# Side-chain substitutions in a minibinder for single-stranded DNA-binding protein

The target is single-stranded DNA-binding protein: MTTRIPVTIEGNLTSDPEHGNAESGNEYARFTVAVNDRRLNETTNRWEDVGTVFHRVVVFNQQSRHVADSLRKGDSVIVAGDLRFGTYVDKETGQSRETRDIVADNVGASLKFSDVIVDRSPKANGPAADASGPIATPASYAGAELSR

The starting minibinder is: GLDKTKEDVRELIDFAAELPDNKPAELKVFGEDEDGNGLLYVVYIFKSGDSFAVFIFKFVIDDDDIPFLQEPFIKTLKSEEEALDYVAKILGIQ

Computed backbone of the complex, before any changes:
Amino acid sequence: MTTRIPVTIEGNLTSDPEHGNAESGNEYARFTVAVNDRRLNETTNRWEDVGTVFHRVVVFNQQSRHVADSLRKGDSVIVAGDLRFGTYVDKETGQSRETRDIVADNVGASLKFSDVIVDRSPKANGPAADASGPIATPASYAGAELSR
Amino acid sequence: GLDKTKEDVRELIDFAAELPDNKPAELKVFGEDEDGNGLLYVVYIFKSGDSFAVFIFKFVIDDDDIPFLQEPFIKTLKSEEEALDYVAKILGIQ
Repeated sequence: MTTRIPVTIEGNLTSDPEHGNAESGNEYARFTVAVNDRRLNETTNRWEDVGTVFHRVVVFNQQSRHVADSLRKGDSVIVAGDLRFGTYVDKETGQSRETRDIVADNVGASLKFSDVIVDRSPKANGPAADASGPIATPASYAGAELSR
Repeated sequence: GLDKTKEDVRELIDFAAELPDNKPAELKVFGEDEDGNGLLYVVYIFKSGDSFAVFIFKFVIDDDDIPFLQEPFIKTLKSEEEALDYVAKILGIQ
């Protein structure tokens, strides 16, 4: 019955992501993506901002923590997800009103304007990860970096 | 006033109870505050075992502005009736 509306947007975070969780372990991150509409000014030969469209984005569960840990205000992102419409009729005017929200399937840092550092570290398994010998840990390497 | 009723919220929760764990059910609720500003509540409910995790995001709607976000209302409830009562309380509906 309900048709999914897949969308992809790109833009910049307007603030640091909000992150939280329920006692059940379900968690969310929310952020707003500003998408700038730009136009070439033929007189000055410079690009001018003509408006900004804002997209509210929510992402749930494991990806929400990655978003909260990785993204900050101003960061350039690509968001793929489902567009969720809400509509109602204003009883006083008879006009339909609507909002849009995106429930994200995938949030990526954009390389369009900036370098991005990808964390390729192995995930830590805790004290039981290696029973046979010394564990090479990021802490020993990170200590050297902190002294710099 | 809001454009959804307590029965609409009950239907949301009944739907959420039939979803797999960790898949959200969503309801958007529109209204106006005392000053005529547009309001939007977006309700997400997850079933988690026998419990329900409820996330309620409140926005003030404006034509061209980013709505101010208030801190979301988040709670885990142990029954459908408790979840219904909580959502109805936050939204101020009977």

All structures and outcomes here are computed predictions, and none has been checked by experiment.

## 1. K28E

With K28E in its first strand, the binder is predicted to bind about as tightly as the starting design. Lysine forms a salt bridge with target D101 and hydrogen bonds with T99 and the R84 backbone, but sits near the positive R56. Glutamate, in a shifted pose, instead pairs with target R84 and hydrogen-bonds to T2. One set of polar contacts seems to compensate for the other, and the start remains the baseline.

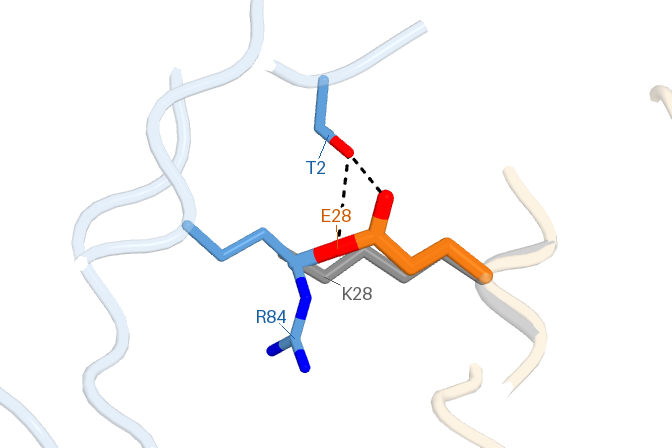
K28E beside target T2 and R84, with the old side chain (gray) overlaid on the new (orange) and target residues in blue. Throughout, dashed lines are the polar contacts of just the one model drawn; the text follows the consensus of the predictions, so the two can differ.

## 2. F55S

F55S, in the third strand, underperforms badly in silico. The phenylalanine lies against target N21, A22, N26, E27 and Y28. With serine, no reliable binding arrangement emerges, probably because a small polar group cannot cover that surface.

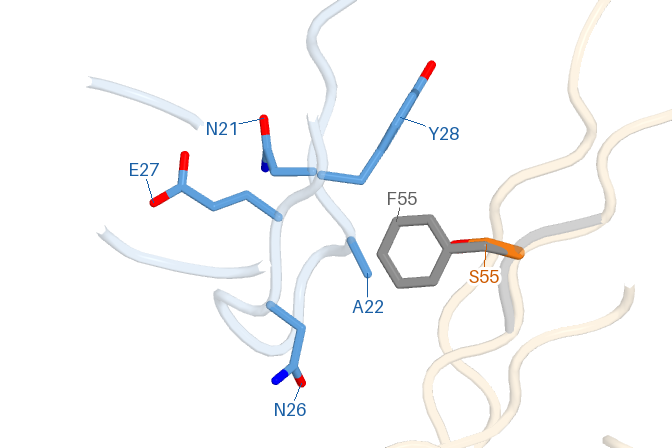
F55S overlaid on the baseline pose, with target N21, A22, N26, E27 and Y28.

## 3. S48G

The second-strand substitution S48G is predicted to bind more tightly and becomes the baseline. Serine only grazes target S24 and N26, and glycine makes no lasting contact, so the benefit looks indirect. The binder shifts, bringing its F55 and F57 against target F60 and letting its D65 hydrogen-bond to target Y88. In exchange, binder P24 leaves target F60, while binder F46 and A53 leave target N26.

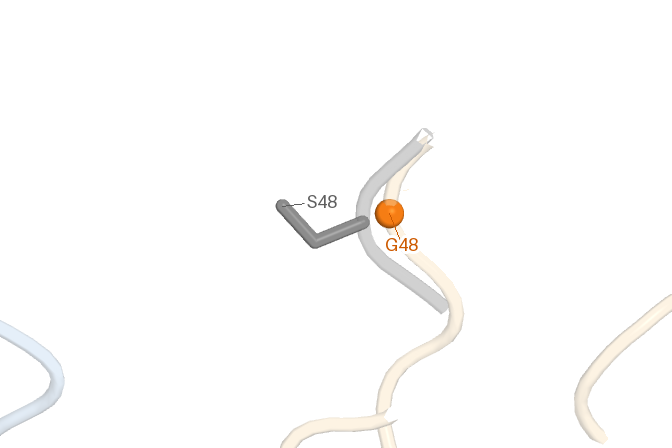
S48G in the new pose, with no target residue near enough to draw.

## 4. F55V+D65N

Combining F55V with the fourth-strand substitution D65N gives much weaker predicted binding. In the baseline, binder F55 touches target N26, E27, Y28 and F60, while binder D65 hydrogen-bonds to target Y88 and forms a salt bridge with R97. The variant loses both a ring and a charge and cannot be placed reliably. The serine result makes position 55 a suspect, but this design cannot separate the two effects.

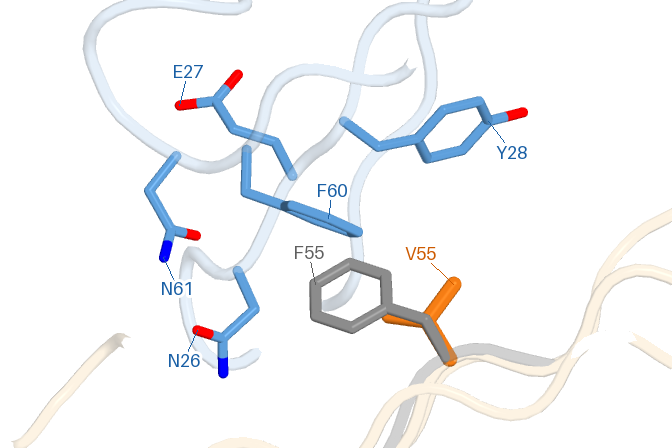
F55V overlaid on the baseline pose, with target N26, E27, Y28, F60 and N61.

## 5. F57M

In silico, the third-strand substitution F57M falls far below the baseline. The ring contacts target Y28, R30, V58 and F60, and methionine yields no convincing complex. Methionine is hydrophobic too, which suggests that this patch needs the flat, rigid shape of an aromatic side chain.

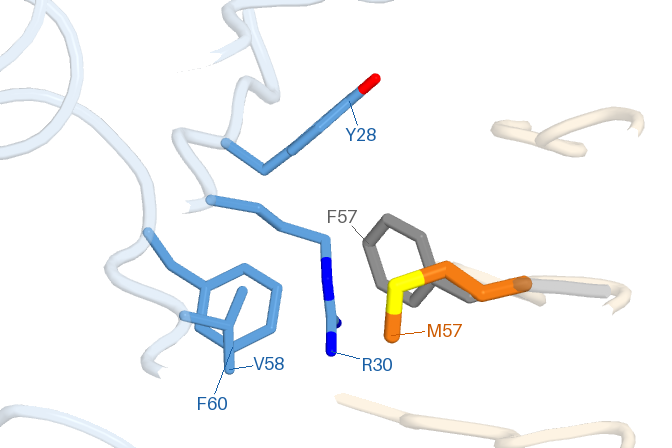
F57M overlaid on the baseline pose, with target Y28, R30, V58 and F60.

## 6. F15E

F15E, in the first helix, outperforms the baseline in silico and is carried forward. Phenylalanine has no consistent target partner, and glutamate only brushes target T2 and R84. Elsewhere, binder L19 gains contact with target R4, while binder K28 loses target F85 and binder T76 loses its hydrogen bond to target S24. A negative charge may suit the nearby arginines, but the contacts offer no clear explanation.

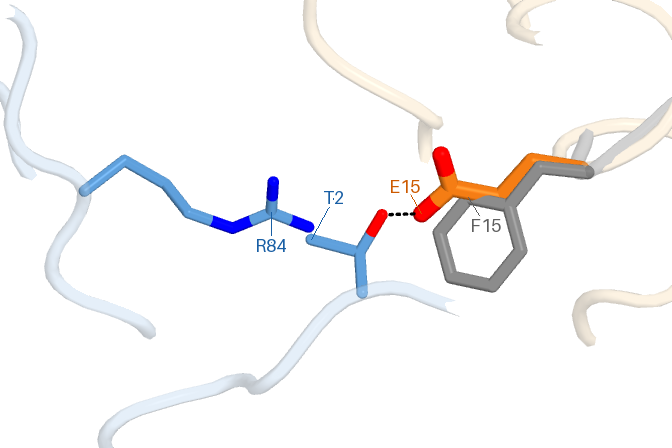
F15E in the new pose, with target T2 and R84.

## 7. Y44F

Removing a hydroxyl from the second strand with Y44F gives a design predicted to bind more weakly. Both rings rest on target V58, F60 and V103, although the pose shifts and binder E26 gains a salt bridge with target R84. The hydroxyl may help position the ring beside polar neighbors; the contacts alone do not account for the loss.

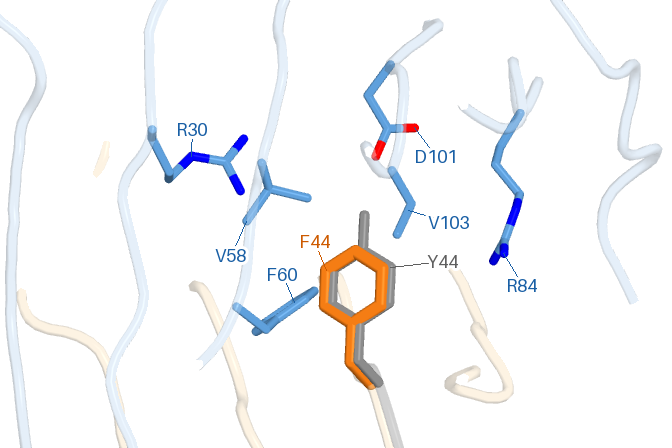
Y44F among target R30, V58, F60, R84, D101 and V103.

## 8. G38I+D65G

G38I+D65G is predicted to bind more tightly, and both substitutions join the baseline. In the second strand, isoleucine reaches target Y88 where glycine had no stable contact. Binder D65 has no persistent partner in the preceding baseline, and its replacement lightly touches target Y88 and R97.

The backbone of binder D63 also gains a hydrogen bond to target R97, and binder E26 pairs with target R84. Added hydrophobic packing and a more flexible backbone could each help, but neither substitution is tested alone.

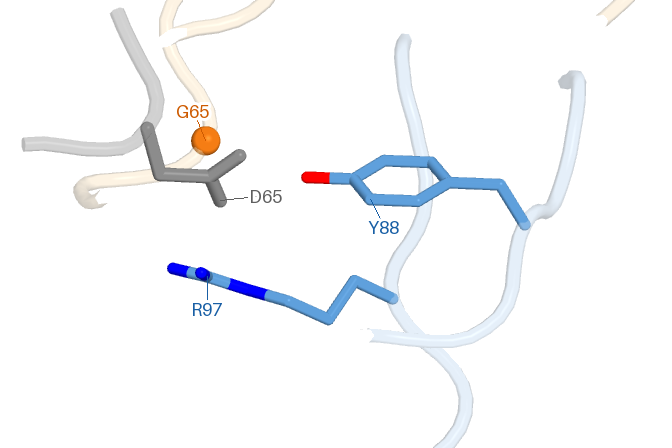
D65G with target Y88 and R97.

## 9. Y44V

Y44V underperforms by a wide margin in silico. Tyrosine spans target V58, F60 and V103, whereas valine leaves the binder without a dependable pose. Since phenylalanine costs less at this position, the ring probably supplies most of the packing, with the hydroxyl adding a further benefit.

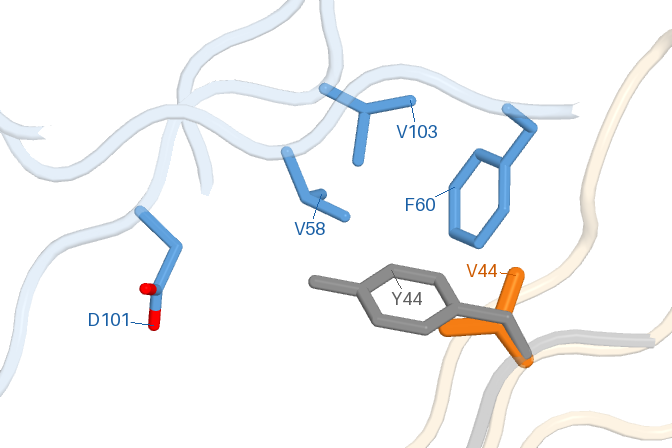
Y44V overlaid on the baseline pose, with target V58, F60, D101 and V103.

## 10. I61Y+I74T

Weaker binding is predicted for I61Y+I74T, in the third and fourth strands. Binder I61 sits against target Y88, but tyrosine only skims R56 and T99. Binder I74 covers target A22 and Y28, while the smaller, more polar threonine touches N21 instead. Backbone hydrogen bonds from binder D63 and D64 to target R97 also disappear. Each substitution gives up packing against a target tyrosine, so either could be responsible.

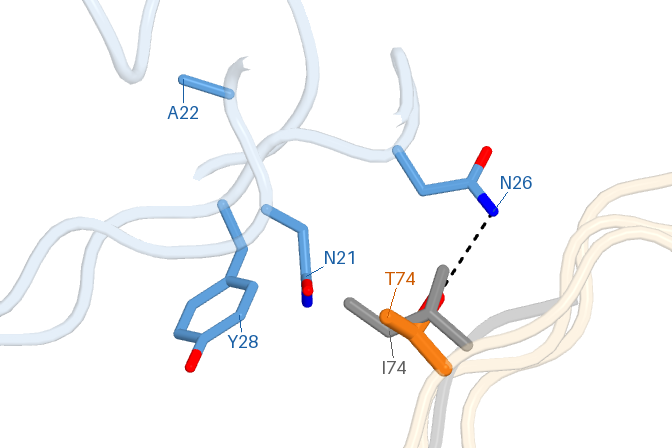
I74T with target N21, A22, N26 and Y28.

## 11. E15F

E15F restores the original helix residue and leaves predicted binding essentially unchanged, so the baseline keeps glutamate. Either side chain contacts target M1 in this comparison. The earlier advantage of glutamate therefore seems to depend on the surrounding sequence or pose.

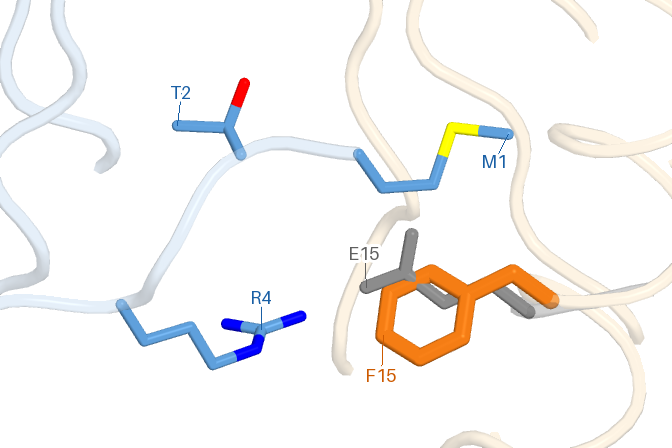
E15F with target M1, T2 and R4.

## 12. L12F

L12F, also in the first helix, is predicted to bind far more weakly. Neither side chain has a regular target contact, yet salt bridges from binder K23 to target D82 and from binder E26 to target R84 are lost. Binder K28 also ends up near the like-charged target R56. The larger ring may disturb the binder's own packing, with consequences at the interface.

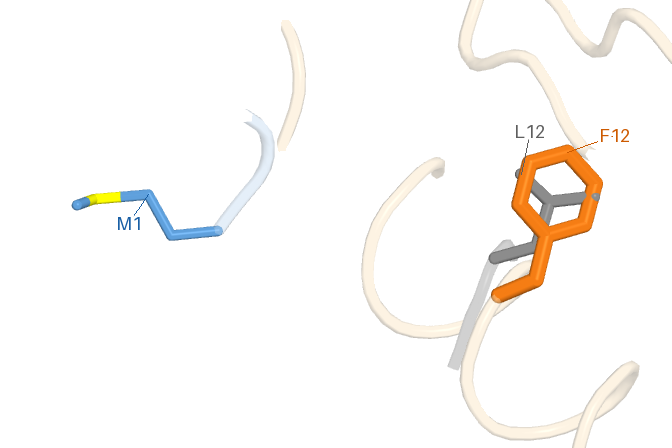
L12F with target M1.

## 13. V42N

The second-strand substitution V42N outperforms in silico and becomes the new baseline. Valine makes no sustained contact with the target, while asparagine hydrogen-bonds to target D101. Nearby, binder K28 trades its hydrogen bond to the target R84 backbone for packing against R84 and G86. An amide is a good donor to a carboxylate, which plausibly explains the gain.

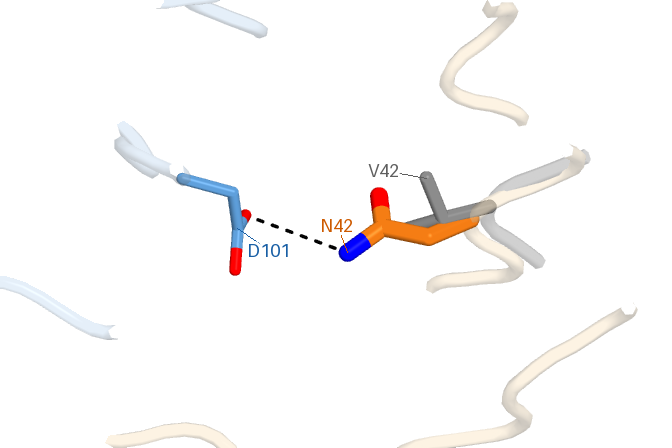
V42N with target D101.

## 14. F46Y

Adding a hydroxyl to the second strand with F46Y sharply weakens predicted binding. Phenylalanine rests against target F60, and the tyrosine variant has no trustworthy docked structure. The hydroxyl may lack room, or may be buried without a hydrogen-bond partner.

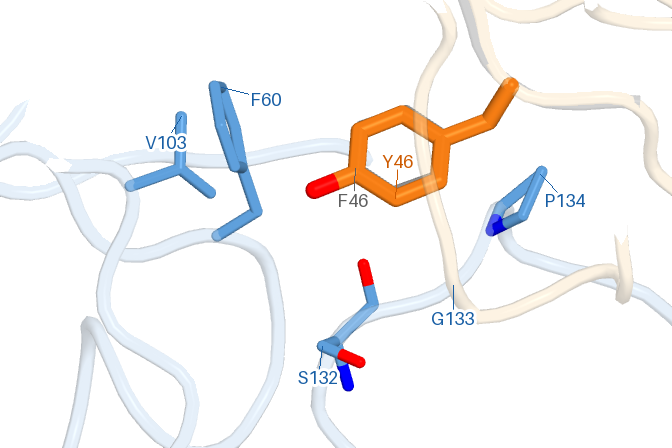
F46Y overlaid on the baseline pose, with target F60, V103, S132, G133 and P134.

## 15. D3H

D3H performs on a par with the baseline in silico and is not kept. The position lies in a loop near the binder's N-terminus, and neither residue engages the target steadily, which fits the neutral result.

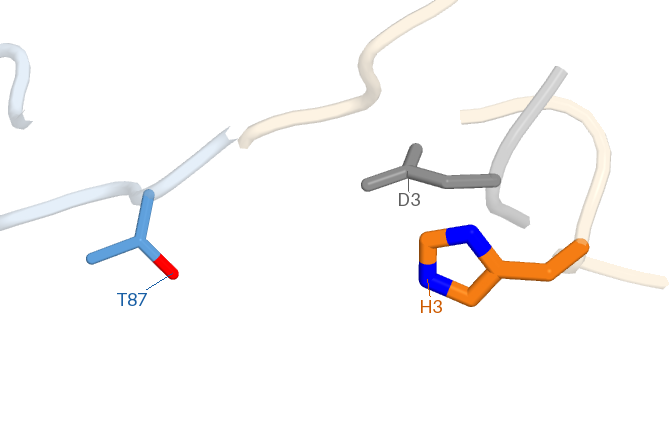
D3H with target T87.

## 16. E26F+P72S

E26F+P72S, in the first and fourth strands, is predicted to bind much more weakly. Binder E26 has a salt bridge with target R4 and a backbone hydrogen bond to R84, while binder P72 lies against target Y28. The variant has no credible pose. Losing the charge, the proline packing or both could be the cause.

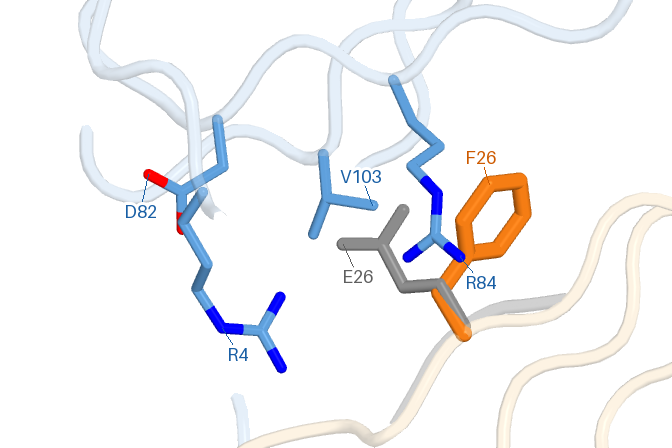
E26F overlaid on the baseline pose, with target R4, D82, R84 and V103.

## What the target wants from a binder

The best overall is design 13, which carries F15E+G38I+V42N+S48G+D65G and is predicted to bind far more tightly than the start, with a confidently modelled interface: GLDKTKEDVRELIDEAAELPDNKPAELKVFGEDEDGNILLYNVYIFKGGDSFAVFIFKFVIDDDGIPFLQEPFIKTLKSEEEALDYVAKILGIQ

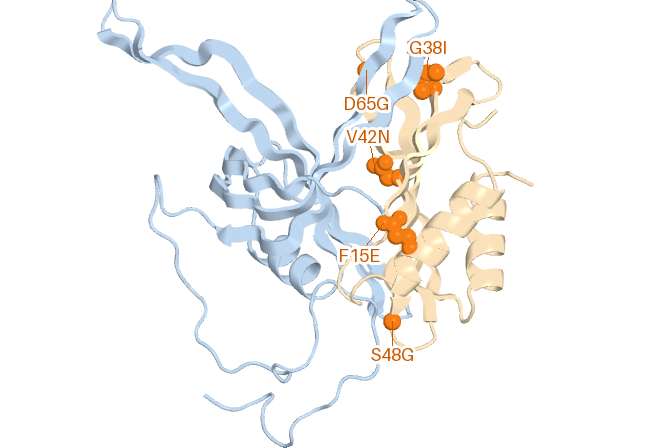
The final complex, with the target pale blue, the binder pale orange and side chains that differ from the start as orange spheres.

The predictions favor an aromatic cluster on the binder's sheet around target F60, extending to Y28, V58 and V103. That means tyrosine at binder position 44 and phenylalanine at 46, 55 and 57. Shape appears to matter as much as hydrophobicity, since even removing a hydroxyl at 44 or adding one at 46 weakens predicted binding.

Around this cluster, the favored design packs nonpolar side chains against two target tyrosines: binder F30, I38 and I61 meet Y88, while binder P72 and I74 meet Y28. Their individual contributions are not isolated. Polar contacts complete the interface, with binder N42 and K28 engaging target D101, binder E26 pairing with target R4, and binder K23 pairing with target D82 and D105. Glycine is favored at binder position 48, apparently through its effect on the pose, while positions 3, 15 and 28 look more tolerant.

The predictions argue against replacing the central rings with smaller or more flexible side chains, giving up the packing on the target's tyrosines, or enlarging binder L12 to phenylalanine, even though that position has no consistent contact with the target.